Scientist: The target is large ribosomal subunit protein bL21 from unclassified Candidatus Omnitrophota: MSGYAIVEAGGRQWRVEPGTQLRVNRLDAAVGSRHVIDRVLLAGDGTTVQVGQPYLPGAKVLCEVLEQTKGPKVITYKFRRRENYRKTVGHRQQLTKLLVKDIQI

The starting nanobody, numbered sequentially along its chain, is: DVQLVESGGGLVQPGGSLRLSCAASGDVSRIYLNGWYRQAPGKQRELVATITSNDITFYADSVKGRFTISRDNAKNTVYLQMNSLRPEDTAVYYCNAKTRDDYGRTGDYWGQGTLVTVSS

Computed backbone of the complex, before any changes:
């Protein structure tokens, strides 16, 4: 049975299944290492669905760290419309790319 | 605390559409998950759809492709657009909100329900 989950990682929520790639705020983890997301808001296994309050006890999403990278270029700040969005001068978001390997409920 | 009021239920023919609304008041900033559940006569309440505070949605297989959950944060209102309705969709529909605070305390709040009847 394929599984899926809604998780919190990096201050955001994500719908995940094995093979999903996430870009989260940087984690202090080496590329190739394992990372476990245990903040699972909702998970299903094809026959049932469970909703946490806020997290399902014992549920885990196993990930591999693929990449430590930086966020989009500043061009997303420079709209041609009007204006002004903020820019974070001198900073690009530092991101970690995770590959979801397995969902354990 | 959070108070939830559903509206939009009614009688509709098979193949028809309805939009349910769930207006939230109170500590609405603490809501991390909104949902719609339904309970048909003689059956257990079942999850229909959820939406997170970051707009990540989930749908039960029985409604996927026919129902859409959405939220208007300016109105603190969650919607369930129900299309291609079938008699088996007949149920009382309940709006749900789950909250958490900075101290790890959680709340689980329900509306009183709105009846949807799909019948010829």
């Amino acid at each position: 049975m394929s599984g899926y989950a809604i998780v919190e990682a990096g201050g955001r929520q994500w719908r995940v299944e094995p093979g999903t790639q996430l870009r989260v705020n940087r984690l202090d983890a080496a590329v190739g290492s394992r990372h476990v997301i245990d903040r699972v808001l909702l998970a299903g296994d094809g026959t049932t669905v469970q909703v946490g309050q806020p997290y399902l006890p014992g549920a885990k999403v196993l990930c591999e760290v693929l990449e430590q990278t930086k966020g989009p270029k500043v061009i997303t700040y420079k709209f041609r419309r009007r204006e002004n969005y903020r820019k974070t001068v001198g900073h690009r978001q530092q991101l970690t790319k995770l590959l979801v390997k397995d969902i354990q409920i | 605390d959070v108070q939830l009021v559903e509206s939009g239920g009614g009688l509709v023919q098979p193949g028809g559409s309805l939009r349910l609304s769930c207006a939230a008041s109170g500590d609405v900033s603490r809501i991390y998950l909104n949902g719609w559940y339904r309970q048909a006569p003689g059956k257990q309440r079942e999850l229909v759809a959820t939406i997170t505070s970051n707009d990540i949605t989930f749908y039960a297989d029985s409604v996927k492709g026919r129902f859409t959950i959405s939220r208007d944060n300016a109105k603190n209102t969650v919607y369930l657009q129900m299309n291609s309705l079938r008699p088996e969709d007949t149920a009382v529909y309940y709006c749900n909100a789950k909250t958490r605070d900075d101290y790890g305390r959680t709340g689980d709040y329900w509306g009183q329900g709105t009846l949807v009847t799909v019948s010829s």

Colleague: All structures and binding effects here are computed, and would take experiments to confirm.

Scientist: What happens with p.Tyr32His in the binder's CDR1 together with p.Asn54Asp in CDR2?

Colleague: That variant is far less likely to bind, by the model. In the starting design, Tyr32 lies against the target's Leu41 and Pro54, while Asn54 touches target Gln13 and hydrogen-bonds to it through the binder's backbone. Histidine offers less nonpolar surface and aspartate adds a charge, but the variant has no reliable placement, and I can't tell which matters.

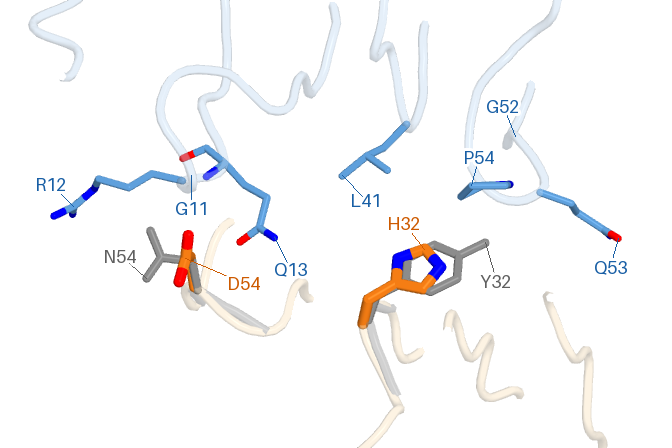
Replacements p.Tyr32His and p.Asn54Asp laid onto the earlier pose near target Gln13, Leu41 and Pro54, with old side chains gray, new ones orange and target residues blue. The close-ups each come from a single predicted structure, whose polar contacts are dashed; the text counts only contacts that most of the models share.

Scientist: And p.Thr52Val, in CDR2?

Colleague: Predicted binding is essentially unchanged, so the starting design remains the running best. Threonine hydrogen-bonds to target Gln13. Valine, similar in shape but lacking the hydroxyl, gives up that bond, stays against Gln13 and also touches target Ile6. The nonpolar gain may offset the polar loss.

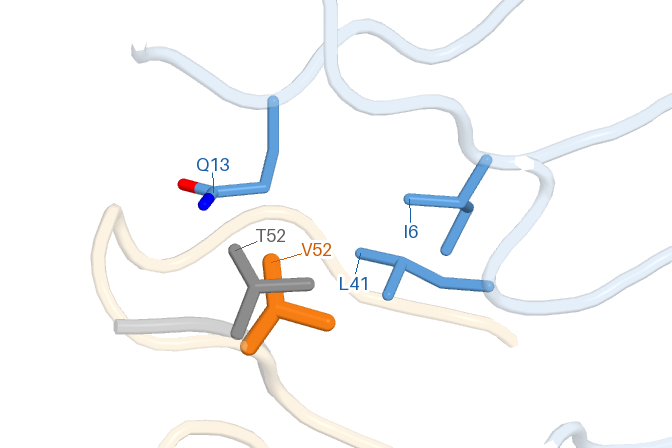
Replacement p.Thr52Val beside target Ile6, Gln13 and Leu41.

Scientist: In CDR3, how does p.Arg100Ala with p.Thr106Phe fare?

Colleague: The pair is predicted to destabilize the complex severely. Arg100 makes a salt bridge with target Glu8 and a hydrogen bond to target Tyr55, neither possible for alanine's side chain. Thr106 rests on target Pro54, where phenylalanine would need more room. Either could be responsible, and no dependable pose emerges to help decide.

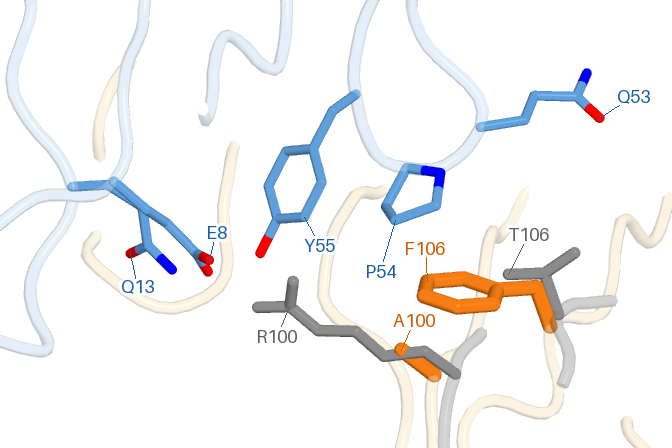
Replacements p.Arg100Ala and p.Thr106Phe laid onto the earlier pose near target Glu8, Pro54 and Tyr55.

Scientist: What about p.Phe58Val, in CDR2?

Colleague: It gives a better predicted binder and becomes the running best. Phenylalanine sits against Tyr4, Leu42 and Val49, a hydrophobic patch on the target's strands. Valine keeps those neighbors and adds Ile6, although binder Ile56 loses touch with target Arg15. A compact side chain may let the surfaces settle together more comfortably.

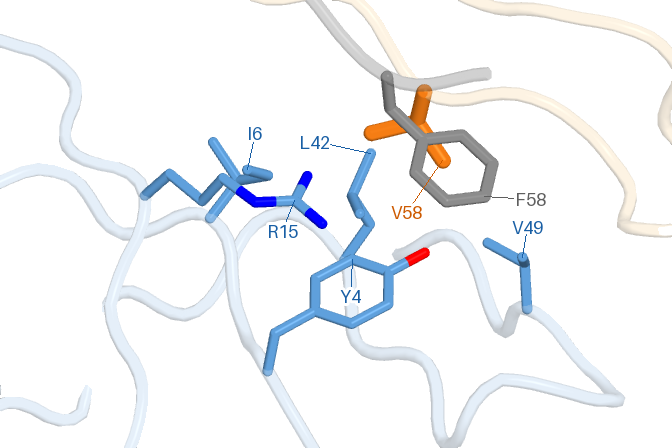
Replacement p.Phe58Val among target Tyr4, Ile6, Leu42 and Val49.

Scientist: With Val58 in place, what does nearby p.Ile56Phe do?

Colleague: By the model, it makes binding less likely, and Ile56 stays. Isoleucine covers the target's Ile6, Gln13 and Trp14. The ring covers these and extends to Arg15, while binder Thr52 picks up Ile6. The contacts look richer, so they don't explain the setback.

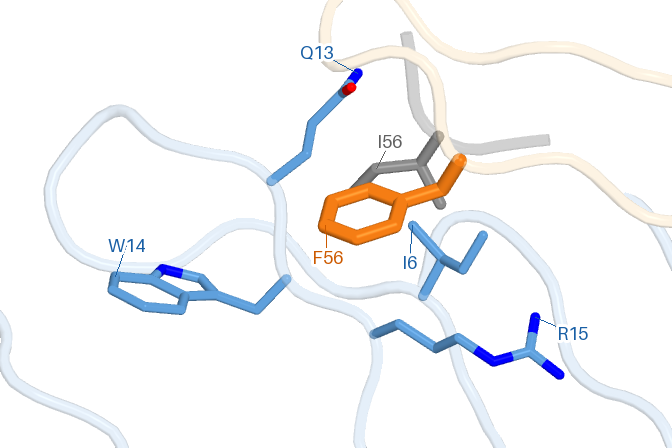
Replacement p.Ile56Phe against target Ile6, Gln13, Trp14 and Arg15.

Scientist: How about p.Lys98Thr, in CDR3?

Colleague: It is predicted to impair binding greatly, and is dropped. In the running best, Lys98 only grazes the target's Val51, Gly52 and Gln53, yet with threonine the model cannot place the nanobody with confidence. Such light contact doesn't account for the loss. Lysine's length or charge might support the shape of the binding loop.

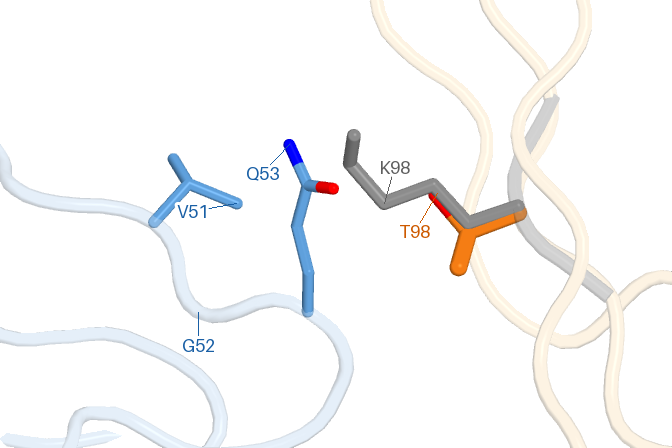
Replacement p.Lys98Thr laid onto the earlier pose near target Val51, Gly52 and Gln53.

Scientist: What comes of p.Asn54Glu, in CDR2?

Colleague: This variant is far more likely to bind, by the model, and takes over as the running best. Glutamate preserves asparagine's hydrogen bonding with target Gln13 and also lies against target Arg12. Elsewhere, binder Thr50 gains contact with target Leu42, while Thr52 packs less against Gln13 and Thr106 leaves Pro54. A longer, negative side chain plausibly suits the positive arginine, though no salt bridge is predicted.

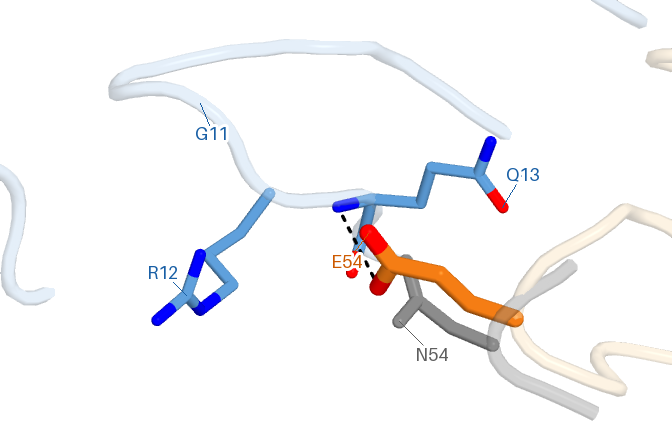
Replacement p.Asn54Glu beside target Gly11, Arg12 and Gln13.

Scientist: On that background, what about p.Ser53Asn together with p.Ile56Phe, both in CDR2?

Colleague: Together they are predicted to improve binding, and both join the running best. Asn53 hydrogen-bonds to target Gln13, as serine does, and Phe56 again extends the contact to target Arg15. Binder Thr50 and Lys98 lose their packing on target Leu42 and Val51, respectively, and Glu54's backbone no longer bonds to Gln13.

Since p.Ile56Phe alone is unfavorable in the earlier background, the difference could come from Asn53, from having Glu54 present, or from the combination. Neither new replacement can take the credit by itself.

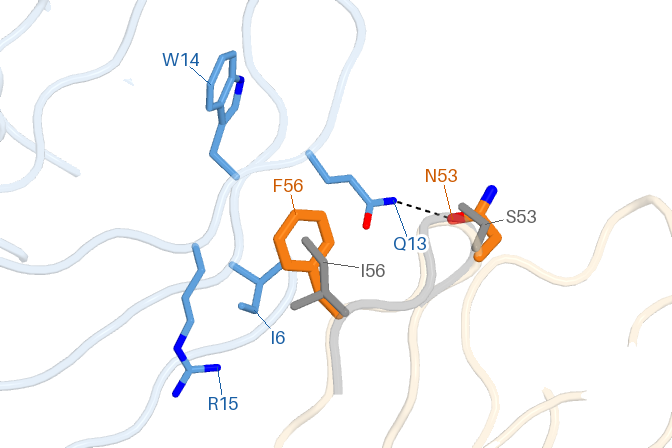
Replacements p.Ser53Asn and p.Ile56Phe near target Ile6, Gln13, Trp14 and Arg15.

Scientist: Suppose that loop then takes p.Glu54Ser and p.Phe56His?

Colleague: The result is a much poorer predicted binder, so neither is kept. Ser54 hydrogen-bonds to target Gln13 but doesn't reach Arg12. His56 touches target Ile6 and Gln13 and bonds to the Gln13 backbone, but loses Trp14 and Arg15. Binder Thr52, Lys98 and Thr106 regain some packing. Polar bonds around Gln13 apparently don't make up for narrower coverage of the strand, though the two effects can't be separated.

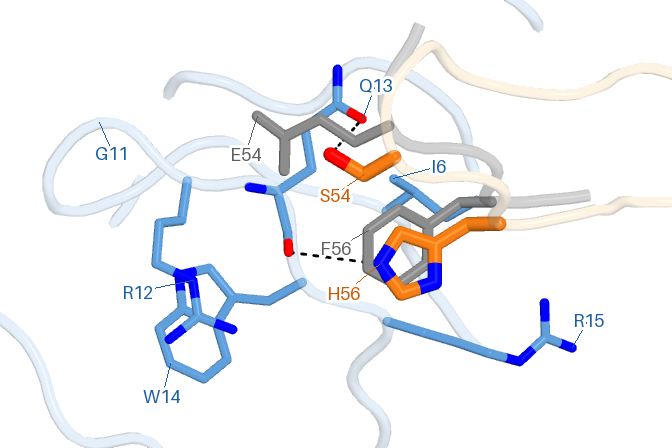
Replacements p.Glu54Ser and p.Phe56His along the target stretch from Gly11 to Arg15, with Ile6 nearby.

Scientist: And p.Phe56Tyr on its own?

Colleague: The predicted complex is about as stable as before, and Phe56 stays. Tyrosine covers the same target residues, Ile6, Gln13, Trp14 and Arg15, and adds a hydrogen bond to the Gln13 backbone. That bond may only repay the cost of taking a hydroxyl out of water.

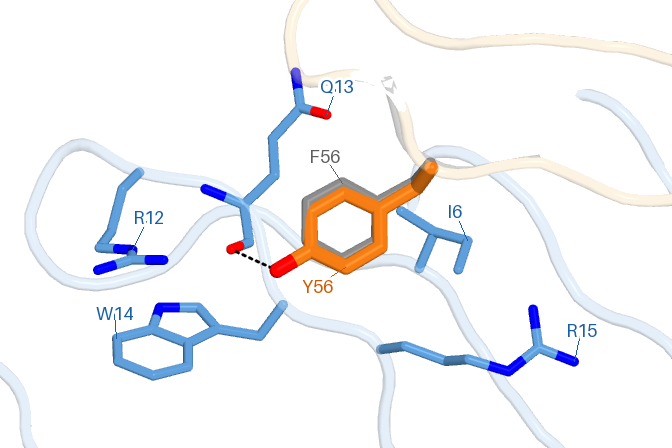
Replacement p.Phe56Tyr against target Ile6, Gln13, Trp14 and Arg15.

Scientist: What does p.Tyr59Phe do, at the end of CDR2?

Colleague: It makes no real difference to predicted binding and isn't carried forward. Either ring just brushes target Val49, so the hydroxyl seems to contribute little to the interface.

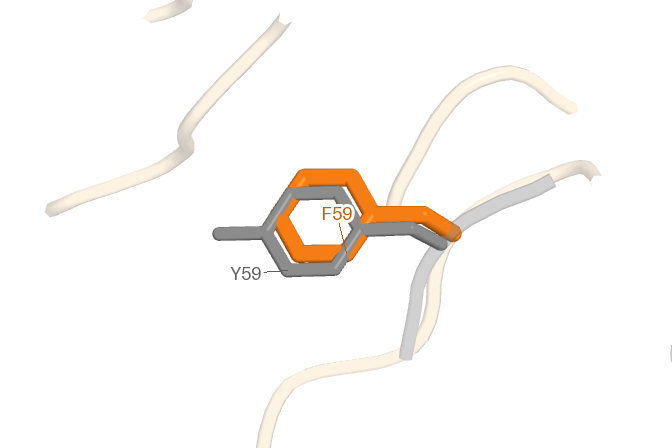
Replacement p.Tyr59Phe, with no target residue close enough to be drawn.

Scientist: What if p.Val58Phe restores the original residue there?

Colleague: That is predicted to destabilize the complex substantially, so Val58 is retained. Valine now rests on target Tyr4 and Val49. Phenylalanine touches both and adds Leu42, and binder Lys98 regains target Val51. These gains don't explain the outcome, but comparisons in both directions favor valine, which suggests the ring is too bulky for a good fit.

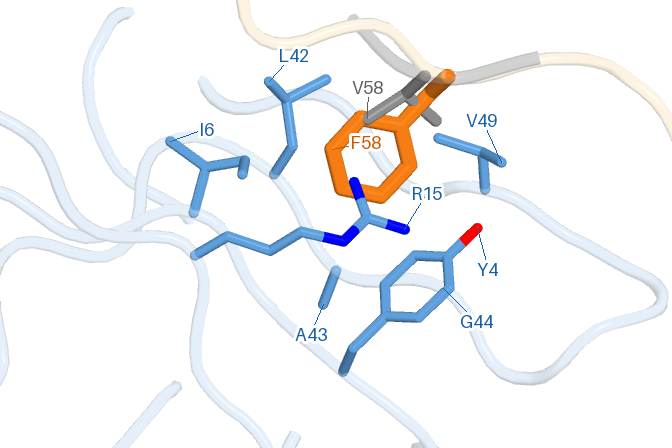
Replacement p.Val58Phe among target Tyr4, Ile6, Leu42 and Val49.

Scientist: How does p.Leu33Asp in CDR1 work out alongside p.Asn53His in CDR2?

Colleague: Binding becomes far less likely, by the model, and the running best stands. Leu33 lies against target Leu42, and Asn53 hydrogen-bonds to target Gln13. Aspartate would press a charge against a hydrophobic residue, while histidine might not reproduce the amide's bonding geometry. With no trustworthy pose and both changed at once, the cause stays open.

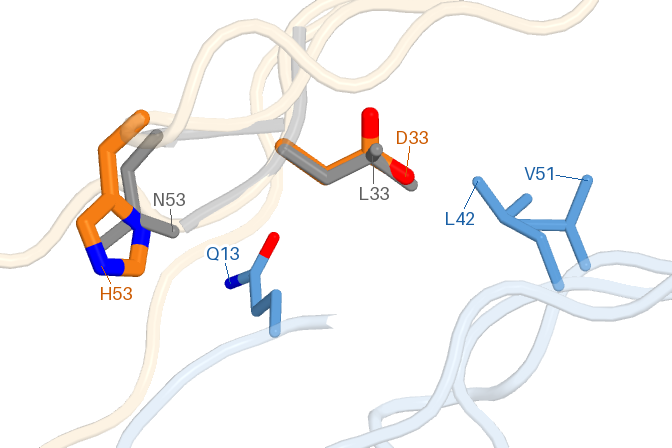
Replacements p.Leu33Asp and p.Asn53His laid onto the earlier pose near target Gln13, Leu42 and Val51.

Scientist: What about p.Phe56Thr?

Colleague: The model predicts that it sharply impairs binding, and it is set aside. Of the ring's target partners, threonine keeps only Ile6, losing Gln13, Trp14 and Arg15. Binder Val58 also slips off target Val49. Binder Thr52 gains packing on Ile6 and Gln13, and Tyr32 bonds to the backbone of target Gly52, apparently without compensating. Threonine is probably too small and polar to cover this surface.

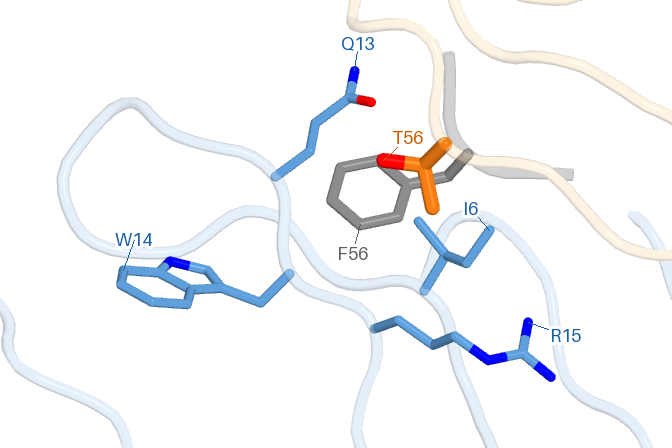
Replacement p.Phe56Thr near target Ile6, Gln13, Trp14 and Arg15.

Scientist: Back at binder position 59, what is the effect of p.Tyr59Val?

Colleague: The variant is about equally likely to bind, by the model, and Tyr59 remains. The faint touch on target Val49 goes, and binder Asp61 comes against target Gly46. The ring appears dispensable for the interface.

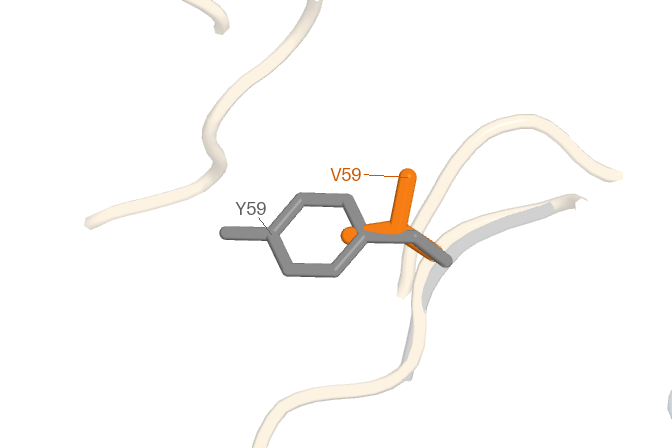
Replacement p.Tyr59Val, with no target residue near enough to show.

Scientist: And p.Tyr59Ile?

Colleague: It is neither a better nor a poorer predicted binder, leaving the running best as it is. Isoleucine gives up tyrosine's marginal contact with target Val49, while binder Asp61 meets target Gly46 and Lys98 meets target Val51. This fits a position at the rim of the interface.

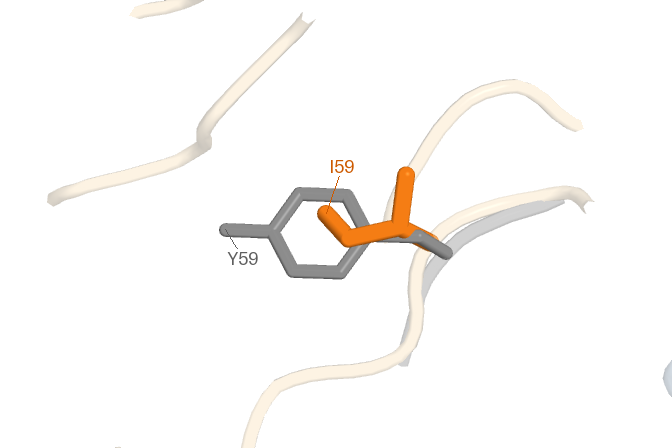
Replacement p.Tyr59Ile, with no target residue within drawing range.

Scientist: Which design comes out best overall?

Colleague: The one carrying p.Ser53Asn, p.Asn54Glu, p.Ile56Phe and p.Phe58Val, all in CDR2. It is a far better predicted binder than the start, with a confidently modelled interface.

Its sequence is: DVQLVESGGGLVQPGGSLRLSCAASGDVSRIYLNGWYRQAPGKQRELVATITNEDFTVYADSVKGRFTISRDNAKNTVYLQMNSLRPEDTAVYYCNAKTRDDYGRTGDYWGQGTLVTVSS

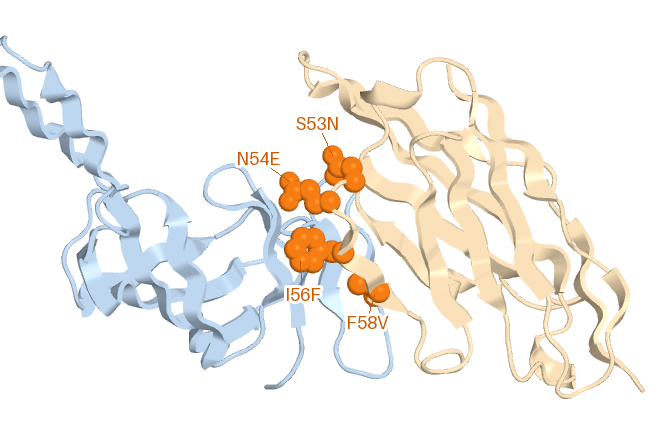
The whole final complex, with the target pale blue, the binder pale orange and side chains that differ from the start as orange spheres.

Scientist: So what does this target want from a binder?

Colleague: The predictions favor a CDR2 that follows the target strand from Arg12 to Arg15. Binder Thr52, Asn53 and Glu54 hydrogen-bond with Gln13, and the backbone of Thr57 bonds to Arg15. Position 54 does best with a long acidic side chain beside Arg12. With Asn53 and Glu54 present, position 56 suits phenylalanine or tyrosine, spanning target Ile6 and Gln13 through Arg15. Position 58 prefers compact, hydrophobic valine against target Tyr4 and Val49. Position 52 tolerates valine, and 59 accepts varied hydrophobic residues.

Around that core, binder Tyr32, Leu33 and framework Leu47 provide nonpolar contact with target Pro54, Leu42 and Val49, respectively, and Arg100 pairs with target Glu8 and bonds to Tyr55. The predictions favor preserving these, although Leu47 is untested and the others change only in pairs. They argue against threonine at 56 or 98, phenylalanine at 58, and assuming that extra contacts alone make a better design.